The target is an HTH marR-type domain-containing protein.

Target sequence: MDDTRDDDLDVDALATAIETFNRYYIRIPTTAQLSFTTLSVLDTLAAAGKPMRLTDMVRTEQISQPGLTQLVGRLERDGLVERRPDPTDRRAVLVHLTEAGRRVGTSRRADRVEHLRPVVARLSAADRRALAAVLPVLERLAALGHAAD

Starting binder: SEEALKSFKEKLDKLAENTGEQVKENVREAKERARNIYEQFKNAKSKKEKKEYFHFMAKSMDFLSESLANLPEEKKNQLDSLIDDFLEALKKEQ

Backbone model:
Amino acid sequence: MDDTRDDDLDVDALATAIETFNRYYIRIPTTAQLSFTTLSVLDTLAAAGKPMRLTDMVRTEQISQPGLTQLVGRLERDGLVERRPDPTDRRAVLVHLTEAGRRVGTSRRADRVEHLRPVVARLSAADRRALAAVLPVLERLAALGHAAD
Amino acid sequence: SEEALKSFKEKLDKLAENTGEQVKENVREAKERARNIYEQFKNAKSKKEKKEYFHFMAKSMDFLSESLANLPEEKKNQLDSLIDDFLEALKKEQ
């Protein structure tokens, strides 16, 4: 008789645990308060990992082109993005995330890490070891998911 | 349904009472984004498209939560509840 009840990973429970922790994680206060639309645009560019055409961003952001153009102009003035002509189509505009724009995400992560330190310290030594063991598995799982795309 | 979006927007406006200008602006932007995505979700021609727009909505709710992260914990709990109610109602429409 097989008594190993964890042989079958409960994928629904995994998804729930990730969603629950993510909801807490994104609510951790950060020193910079960013607007809803700024967060959306910077995340879109970071996730793309490459410059995006302004027209493609209009579709993904689900806002009007004048509204997006105005926002991108403000972000460019703040040094967070740059607009450059698309070398493959001079009539198209590419929006680039600057190093300062990338640092917005890094700085927000750093704030969250500092808030997490005392919370993690309240876990048992066994729980901290379990989390440490899970980290490379989560990275592997994400890599497998991206490869299937 | 249209009622789920209306209820979401009304509850979000109530949550923003007695808050600062940046919070109110974030709420306004989120309501406009939610309305736009809901129109695409409602008009989607396939289950695949409905799921795609549902994911856009859920991601937008994450940005809303993140943009309001500095609110008092009580208000953040209220926000979580109204987001959960809204997304659950949309799931029933898929």
């Amino acid at each position: 008789m097989d008594d190993t009840r964890d042989d079958d990973l409960d994928v629904d429970a995994l998804a729930t645990a990730i969603e629950t922790f993510n909801r807490y994680y994104i609510r951790i206060p950060t020193t910079a308060q960013l607007s809803f639309t700024t967060l959306s645009v910077l995340d879109t560019l970071a996730a793309a990992g490459k410059p995006m055409r302004l027209t493609d961003m209009v579709r993904t952001e689900q806002i009007s082109q004048p509204g997006l153009t105005q926002l991108v102009g403000r972000l460019e003035r703040d040094g967070l993005v740059e607009r450059r002509p698309d070398p493959t189509d001079r009539r198209a505009v590419l929006v680039h995330l600057t190093e300062a724009g990338r640092r917005v995400g890094t700085s927000r992560r750093a704030d969250r890490v500092e808030h997490l330190r005392p919370v993690v310290a309240r876990l048992s030594a066994a729980d901290r070891r379990a989390l440490a063991a899970v980290l490379p598995v989560l990275e592997r799982l994400a890599a497998l998911g991206h490869a299937a795309d | 349904s249209e009622e789920a979006l209306k209820s979401f927007k009304e509850k979000l406006d109530k949550l923003a009472e007695n808050t600062g200008e940046q919070v109110k602006e974030n709420v306004r932007e989120a309501k406009e984004r939610a309305r736009n995505i809901y129109e695409q979700f409602k008009n989607a021609k396939s289950k695949k498209e409905k799921k795609e727009y549902f994911h856009f909505m859920a991601k937008s709710m994450d940005f809303l939560s993140e943009s309001l992260a500095n609110l008092p914990e009580e208000k953040k709990n209220q926000l979580d509840s109204l987001i959960d109610d809204f997304l659950e109602a949309l799931k029933k429409e898929q």

All structures and outcomes here are computed predictions, not measurements.

## Candidate 1

Problem: Binder S67, in helix 3, rests against target F36. Should S67V go into affinity maturation?

Solution: Yes; it is predicted to boost binding, and becomes the baseline. V67 still meets target F36, although a few contacts elsewhere disappear. A nonpolar side chain probably suits the aromatic ring better than a hydroxyl does.

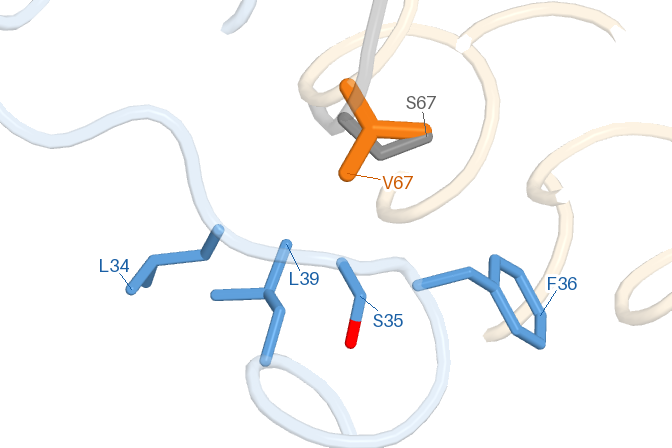
S67V, with the old side chain gray, the new one orange, and target L34, S35, F36 and L39 blue. In every panel, a dashed line is a polar contact in that particular model; the text counts only contacts that most of the models share.

## Candidate 2

Problem: Binder R33, in helix 2, touches target F36, hydrogen-bonds to S40 and forms a salt bridge with E61. Binder Q40 and F56 only graze target Q62 and R59, respectively. Are R33K, Q40K and F56L together harmful or helpful?

Solution: Helpful, by prediction, and all three join the baseline. K33 keeps arginine's partners but drops a hydrogen bond to the target E61 backbone, while K40 and L56 remain peripheral. These contacts do not explain the gain.

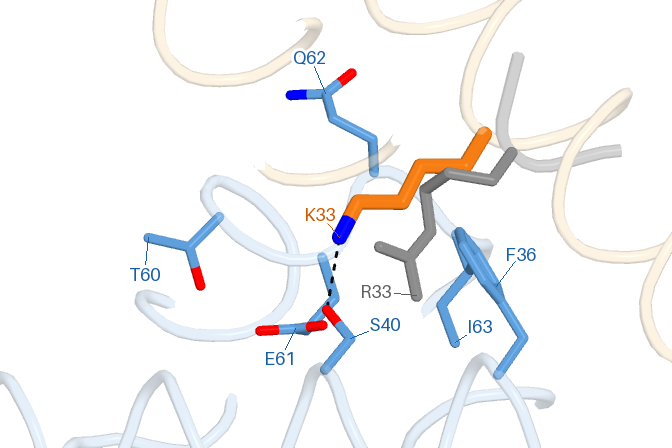
R33K beside target F36, S40 and E61.

## Candidate 3

Problem: Binder E29 lies against target F36 and hydrogen-bonds to T37. In helix 3, binder S65 touches target I26, and binder E66 touches target L39 and pairs with R108 and R112. Is binding lower or higher after E29L, S65T and E66K?

Solution: Predicted binding is far lower, so the baseline stays. No reliable binding arrangement emerges. Placing lysine beside two arginines is a plausible cause, as is removing E29's polar group.

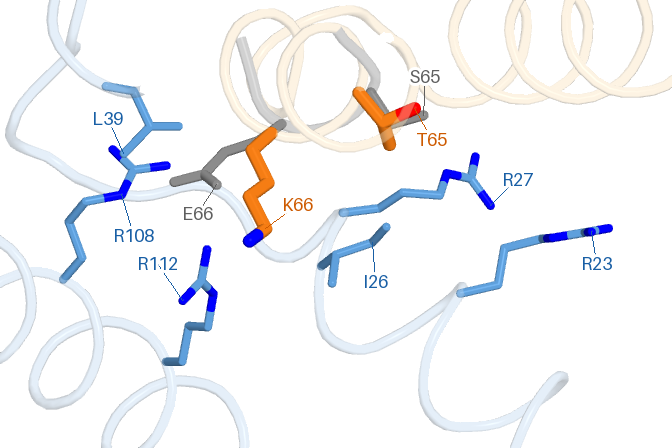
E66K and S65T near target I26, L39, R108 and R112.

## Candidate 4

Problem: Binder N36 hydrogen-bonds to the target Q62 backbone, binder D62 touches target I26, and binder E66 bridges target R108 and R112. What's the verdict on N36R, D62S and E66S?

Solution: Unfavourable, with much weaker predicted binding. R36 meets target Q62 and I63, S62 hardly reaches target I26, and S66 offers only a hydrogen bond to target R108. The lost salt bridges, including binder D80's to target R23, may be responsible.

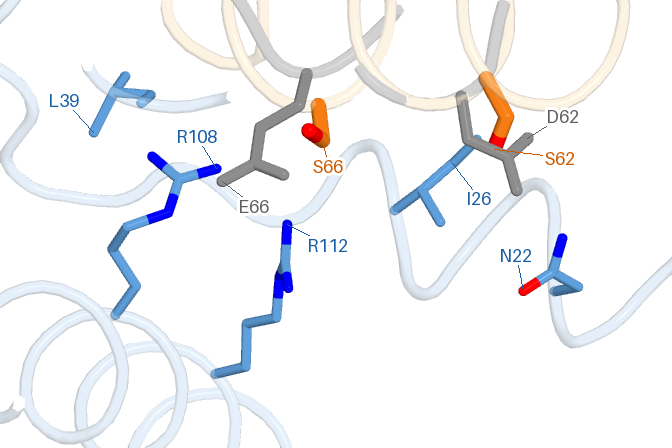
E66S and D62S with target I26, L39, R108 and R112.

## Candidate 5

Problem: Binder K33 engages target F36, S40 and E61; binder V67 leans on that same ring, and S60 skims it. Do K33R, S60V and V67A favour or disfavour binding?

Solution: They strongly disfavour modelled binding and are dropped. All three new residues touch target F36, and R33 regains its bond to the target E61 backbone. Alanine may cover the ring less well, or V60 may crowd it, but the contacts offer no clear explanation.

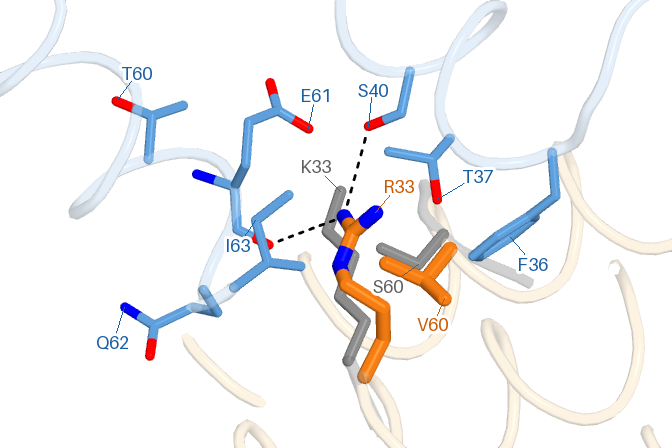
K33R and S60V beside target F36, S40, E61 and I63.

## Candidate 6

Problem: Binder E66 pairs with target R108 and R112, binder loop residue A69 touches target R27, and binder D80, in helix 4, pairs with target R23 and R27. Should E66S, A69D and D80E go forward?

Solution: No; they are predicted to undermine binding severely. D69 takes over the salt bridges to target R108 and R112, S66 reaches them through its backbone, and E80 keeps its partners. However, binder K59 loses target D43 and binder D62 loses target I26. Relocating the charge may disturb the surrounding fit.

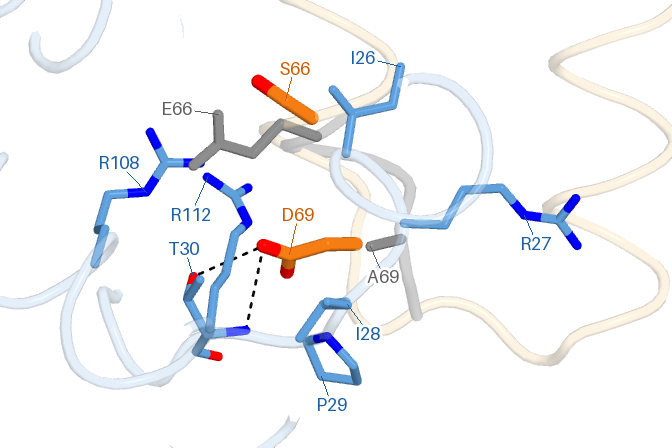
A69D and E66S near target P29, T30, R108 and R112.

## Candidate 7

Problem: In the baseline, binder loop residue N70 has no persistent target partner. Is N70S harmful or helpful?

Solution: Neither, according to the prediction, and N70 stays. Serine finds no lasting contact either, which probably explains the indifference.

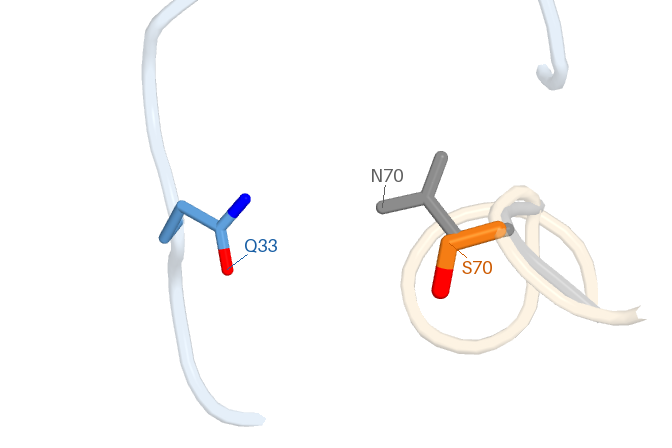
N70S near target Q33.

## Candidate 8

Problem: Binder V67 sits on target F36. Binder D80 pairs with target R23 and R27, and binder D84 with target R23. Is binding lower or higher after V67F, D80G and D84A?

Solution: Much lower in the prediction, which cannot place the binder with confidence. Phenylalanine may be too bulky, the acidic partners of target R23 vanish, and glycine may loosen helix 4. Their shares cannot be separated, and none is kept.

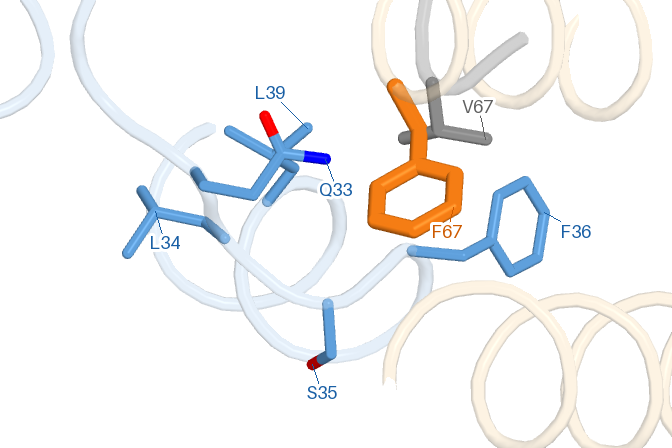
V67F beside target L34, F36 and L39.

## Candidate 9

Problem: Binder I37 contacts target Q62, binder L56 brushes target T60 and Q62, and binder E66 bridges target R108 and R112. What's the verdict on I37T, L56A and E66S?

Solution: Unfavourable, with far weaker computed binding. T37 only grazes target Q62, and A56 has no stable partner. S66 hydrogen-bonds to both arginines, but neutral bonds may be a poor substitute for charge pairing.

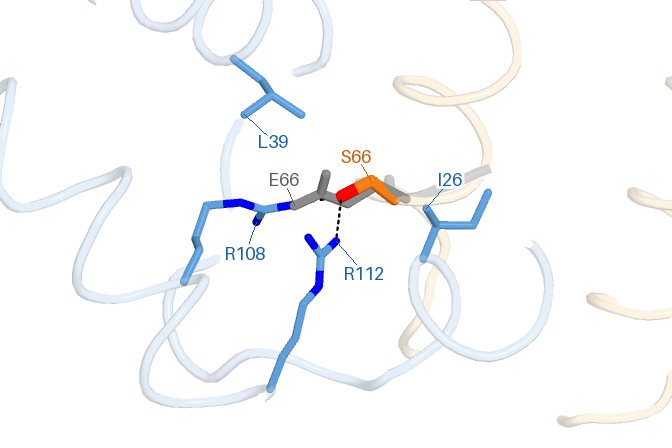
E66S with target I26, L39, R108 and R112.

## Candidate 10

Problem: Binder E66 rests on target L39 while pairing with R108 and R112. Does E66H alone favour or disfavour binding?

Solution: It strongly disfavours predicted binding, and the baseline stands. No dependable complex is found. This replacement isolates position 66, suggesting that a bulky, mostly neutral ring cannot stand in for a carboxylate beside these arginines.

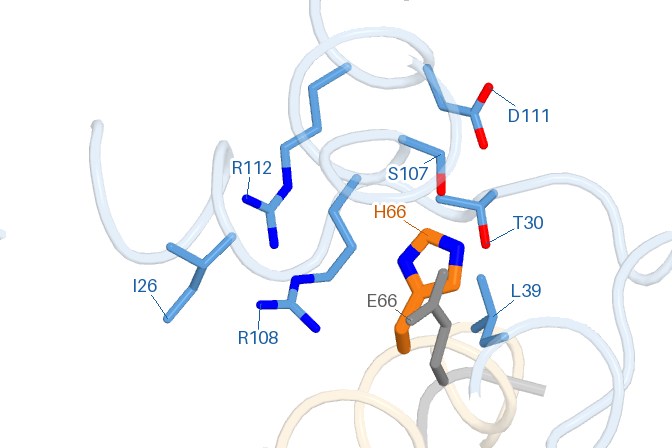
E66H among target L39, R108, D111 and R112.

## Candidate 11

Problem: Binder A30, in helix 2, lies against target F36. Should A30M go into affinity maturation?

Solution: No; it is expected to weaken binding. M30 still touches the ring, but binder L64 no longer does, and binder E29 loses its bond to the target T37 backbone. The longer side chain probably crowds a snug site.

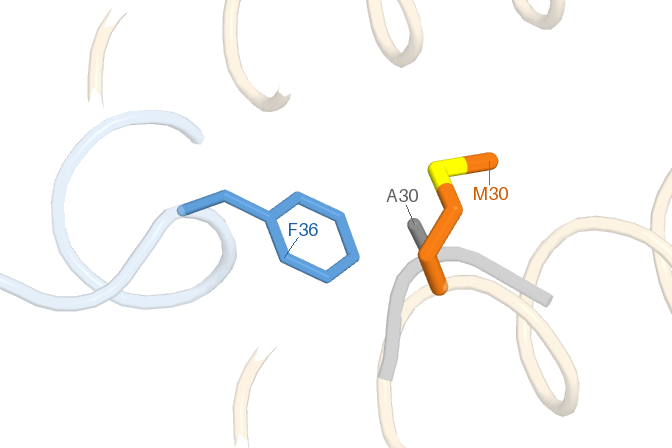
A30M beside target F36.

## Candidate 12

Problem: Binder N26 hydrogen-bonds to the target F36 backbone, binder K59 pairs with target D43, and binder E66 with target R108 and R112. Are N26H, K59R and E66D harmful or helpful?

Solution: Very harmful, by prediction, so none is adopted. R59 and D66 preserve the salt bridges. H26, however, touches target S35 without the old backbone bond, and binder E29 loses its hydrogen bonds to target T37. Disruption of this polar network is a likely cause.

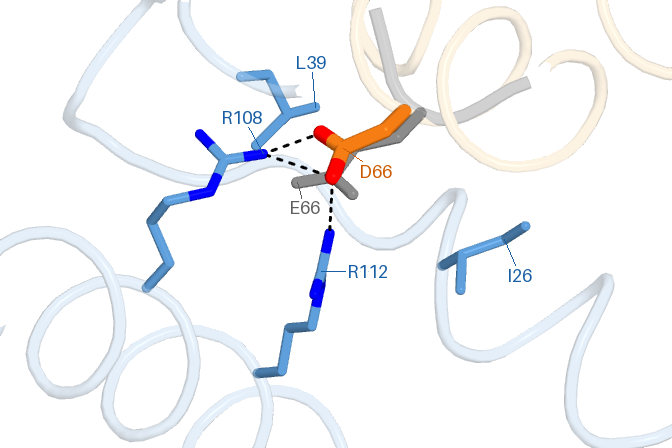
E66D near target L39, R108 and R112.

## Candidate 13

Problem: Binder loop residue N18 has no regular target contact. In helix 3, binder F63 covers target F36, L39, S40 and D43, and binder S65 touches target I26. Is binding lower or higher after N18G, F63T and S65T?

Solution: Predicted binding is higher, and all three enter the baseline. T63 keeps its contacts except target D43, and T65 adds target R27. Binder E29 and K33 gain bonds to the target backbone at F36 and T60, although binder K59 loses its salt bridge. A smaller residue at 63 may let the helices settle better, but no replacement is tested alone.

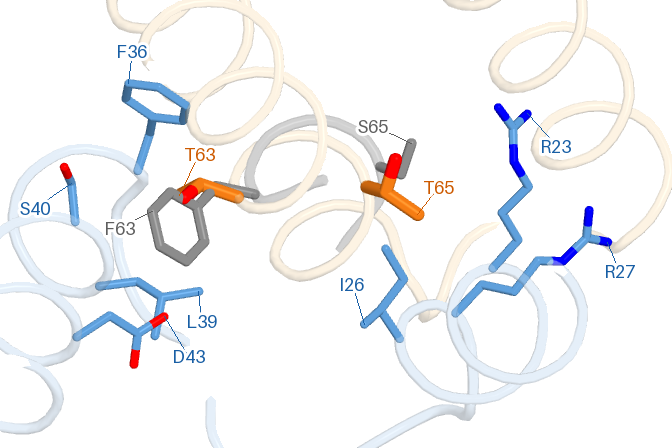
F63T and S65T with target I26, R27, F36, L39, S40 and D43.

## Candidate 14

Problem: Binder E29 hydrogen-bonds to target F36 and T37. Binder K76 bonds to the backbone of target R27, whose charge pairs with binder D80. What's the verdict on E29R, K76V and D80G?

Solution: Unfavourable; modelled binding falls sharply. R29 and V76 still touch their partners but make no hydrogen bonds to them, and G80 scarcely reaches target R27. Contact alone apparently cannot replace these polar interactions.

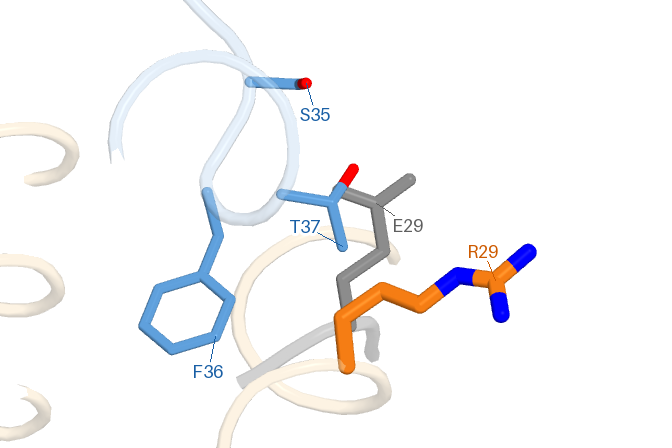
E29R beside target S35, F36 and T37.

## Candidate 15

Problem: Binder N36 bonds to the target Q62 backbone. Binder E66 touches target I26 and L39 and bridges R108 and R112, while binder E73 pairs with target R27. Do N36V, E66D and E73D favour or disfavour binding?

Solution: They do neither in the prediction, so the baseline stays. V36 rests against target Q62, D73 loses its partner, and D66 leaves target I26 but keeps both salt bridges. Charge seems to matter more than length at 66.

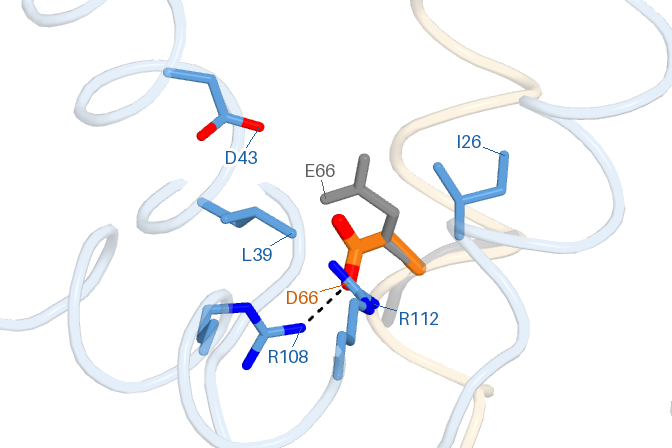
E66D with target L39, D43, R108 and R112.

## Candidate 16

Problem: Binder E29 hydrogen-bonds to target F36 and T37, binder L56 now lies against target T60 and Q62, and binder D62 touches target I26. Should E29D, L56R and D62P go forward?

Solution: No; they are predicted to weaken binding greatly. D29 loses the hydrogen bonds, R56 bonds to the target R59 backbone but approaches its positive charge, and P62 only skims target I26. Short reach, repulsion and a proline within helix 3 could each contribute.

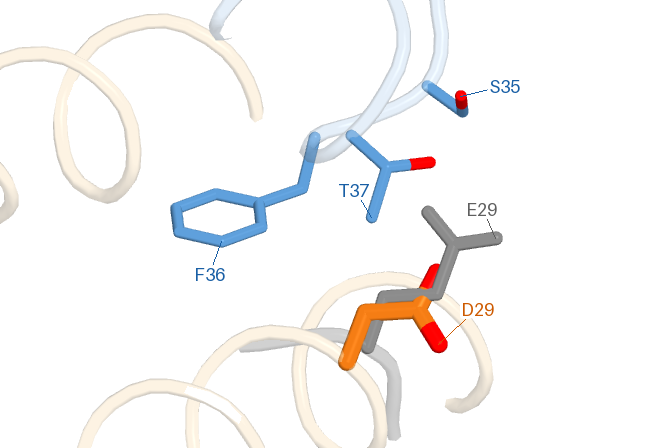
E29D beside target S35, F36 and T37.

## What the target wants

The best design is candidate 13, which carries N18G, R33K, Q40K, F56L, F63T, S65T and S67V. It is predicted to bind far better than the start, with a confidently modelled interface.

Final binder: SEEALKSFKEKLDKLAEGTGEQVKENVREAKEKARNIYEKFKNAKSKKEKKEYFHLMAKSMDTLTEVLANLPEEKKNQLDSLIDDFLEALKKEQ

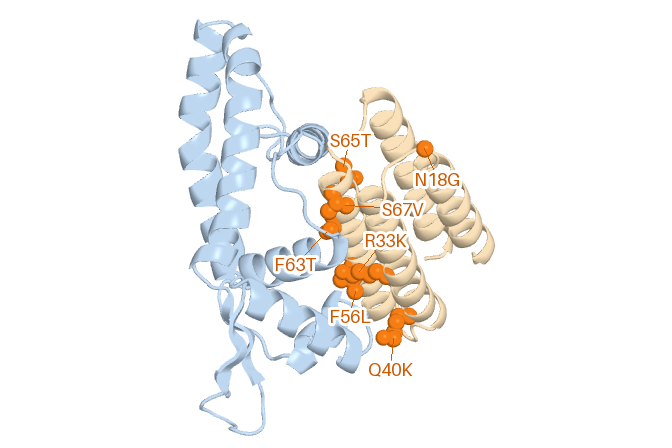
The whole final complex, with the target pale blue, the binder pale orange, and side chains that differ from the start as orange spheres.

The predictions favour compact side chains around target F36: alanine at binder position 30, valine at 67 and, with less direct evidence, threonine at 63. Beside them, they favour keeping the hydrogen bonds from binder N26 and E29 to the target's F36–T37 segment, and a lysine at binder 33 to reach target S40 and E61.

They also favour acids opposite the target's arginines. The clearest case is binder 66, facing target R108 and R112, where glutamate serves and aspartate can be tolerated. Binder D80 and D84 appear to do similar work at target R27 and R23, though they change only alongside other residues. Binder positions 36, 70 and 73 look more forgiving.

The predictions argue against removing the negative charge at binder 66 or adding bulk at 30. Judging from combined replacements, they also discourage a large ring at 67, losing E29's hydrogen bonds, and putting proline or glycine into the contacting helices.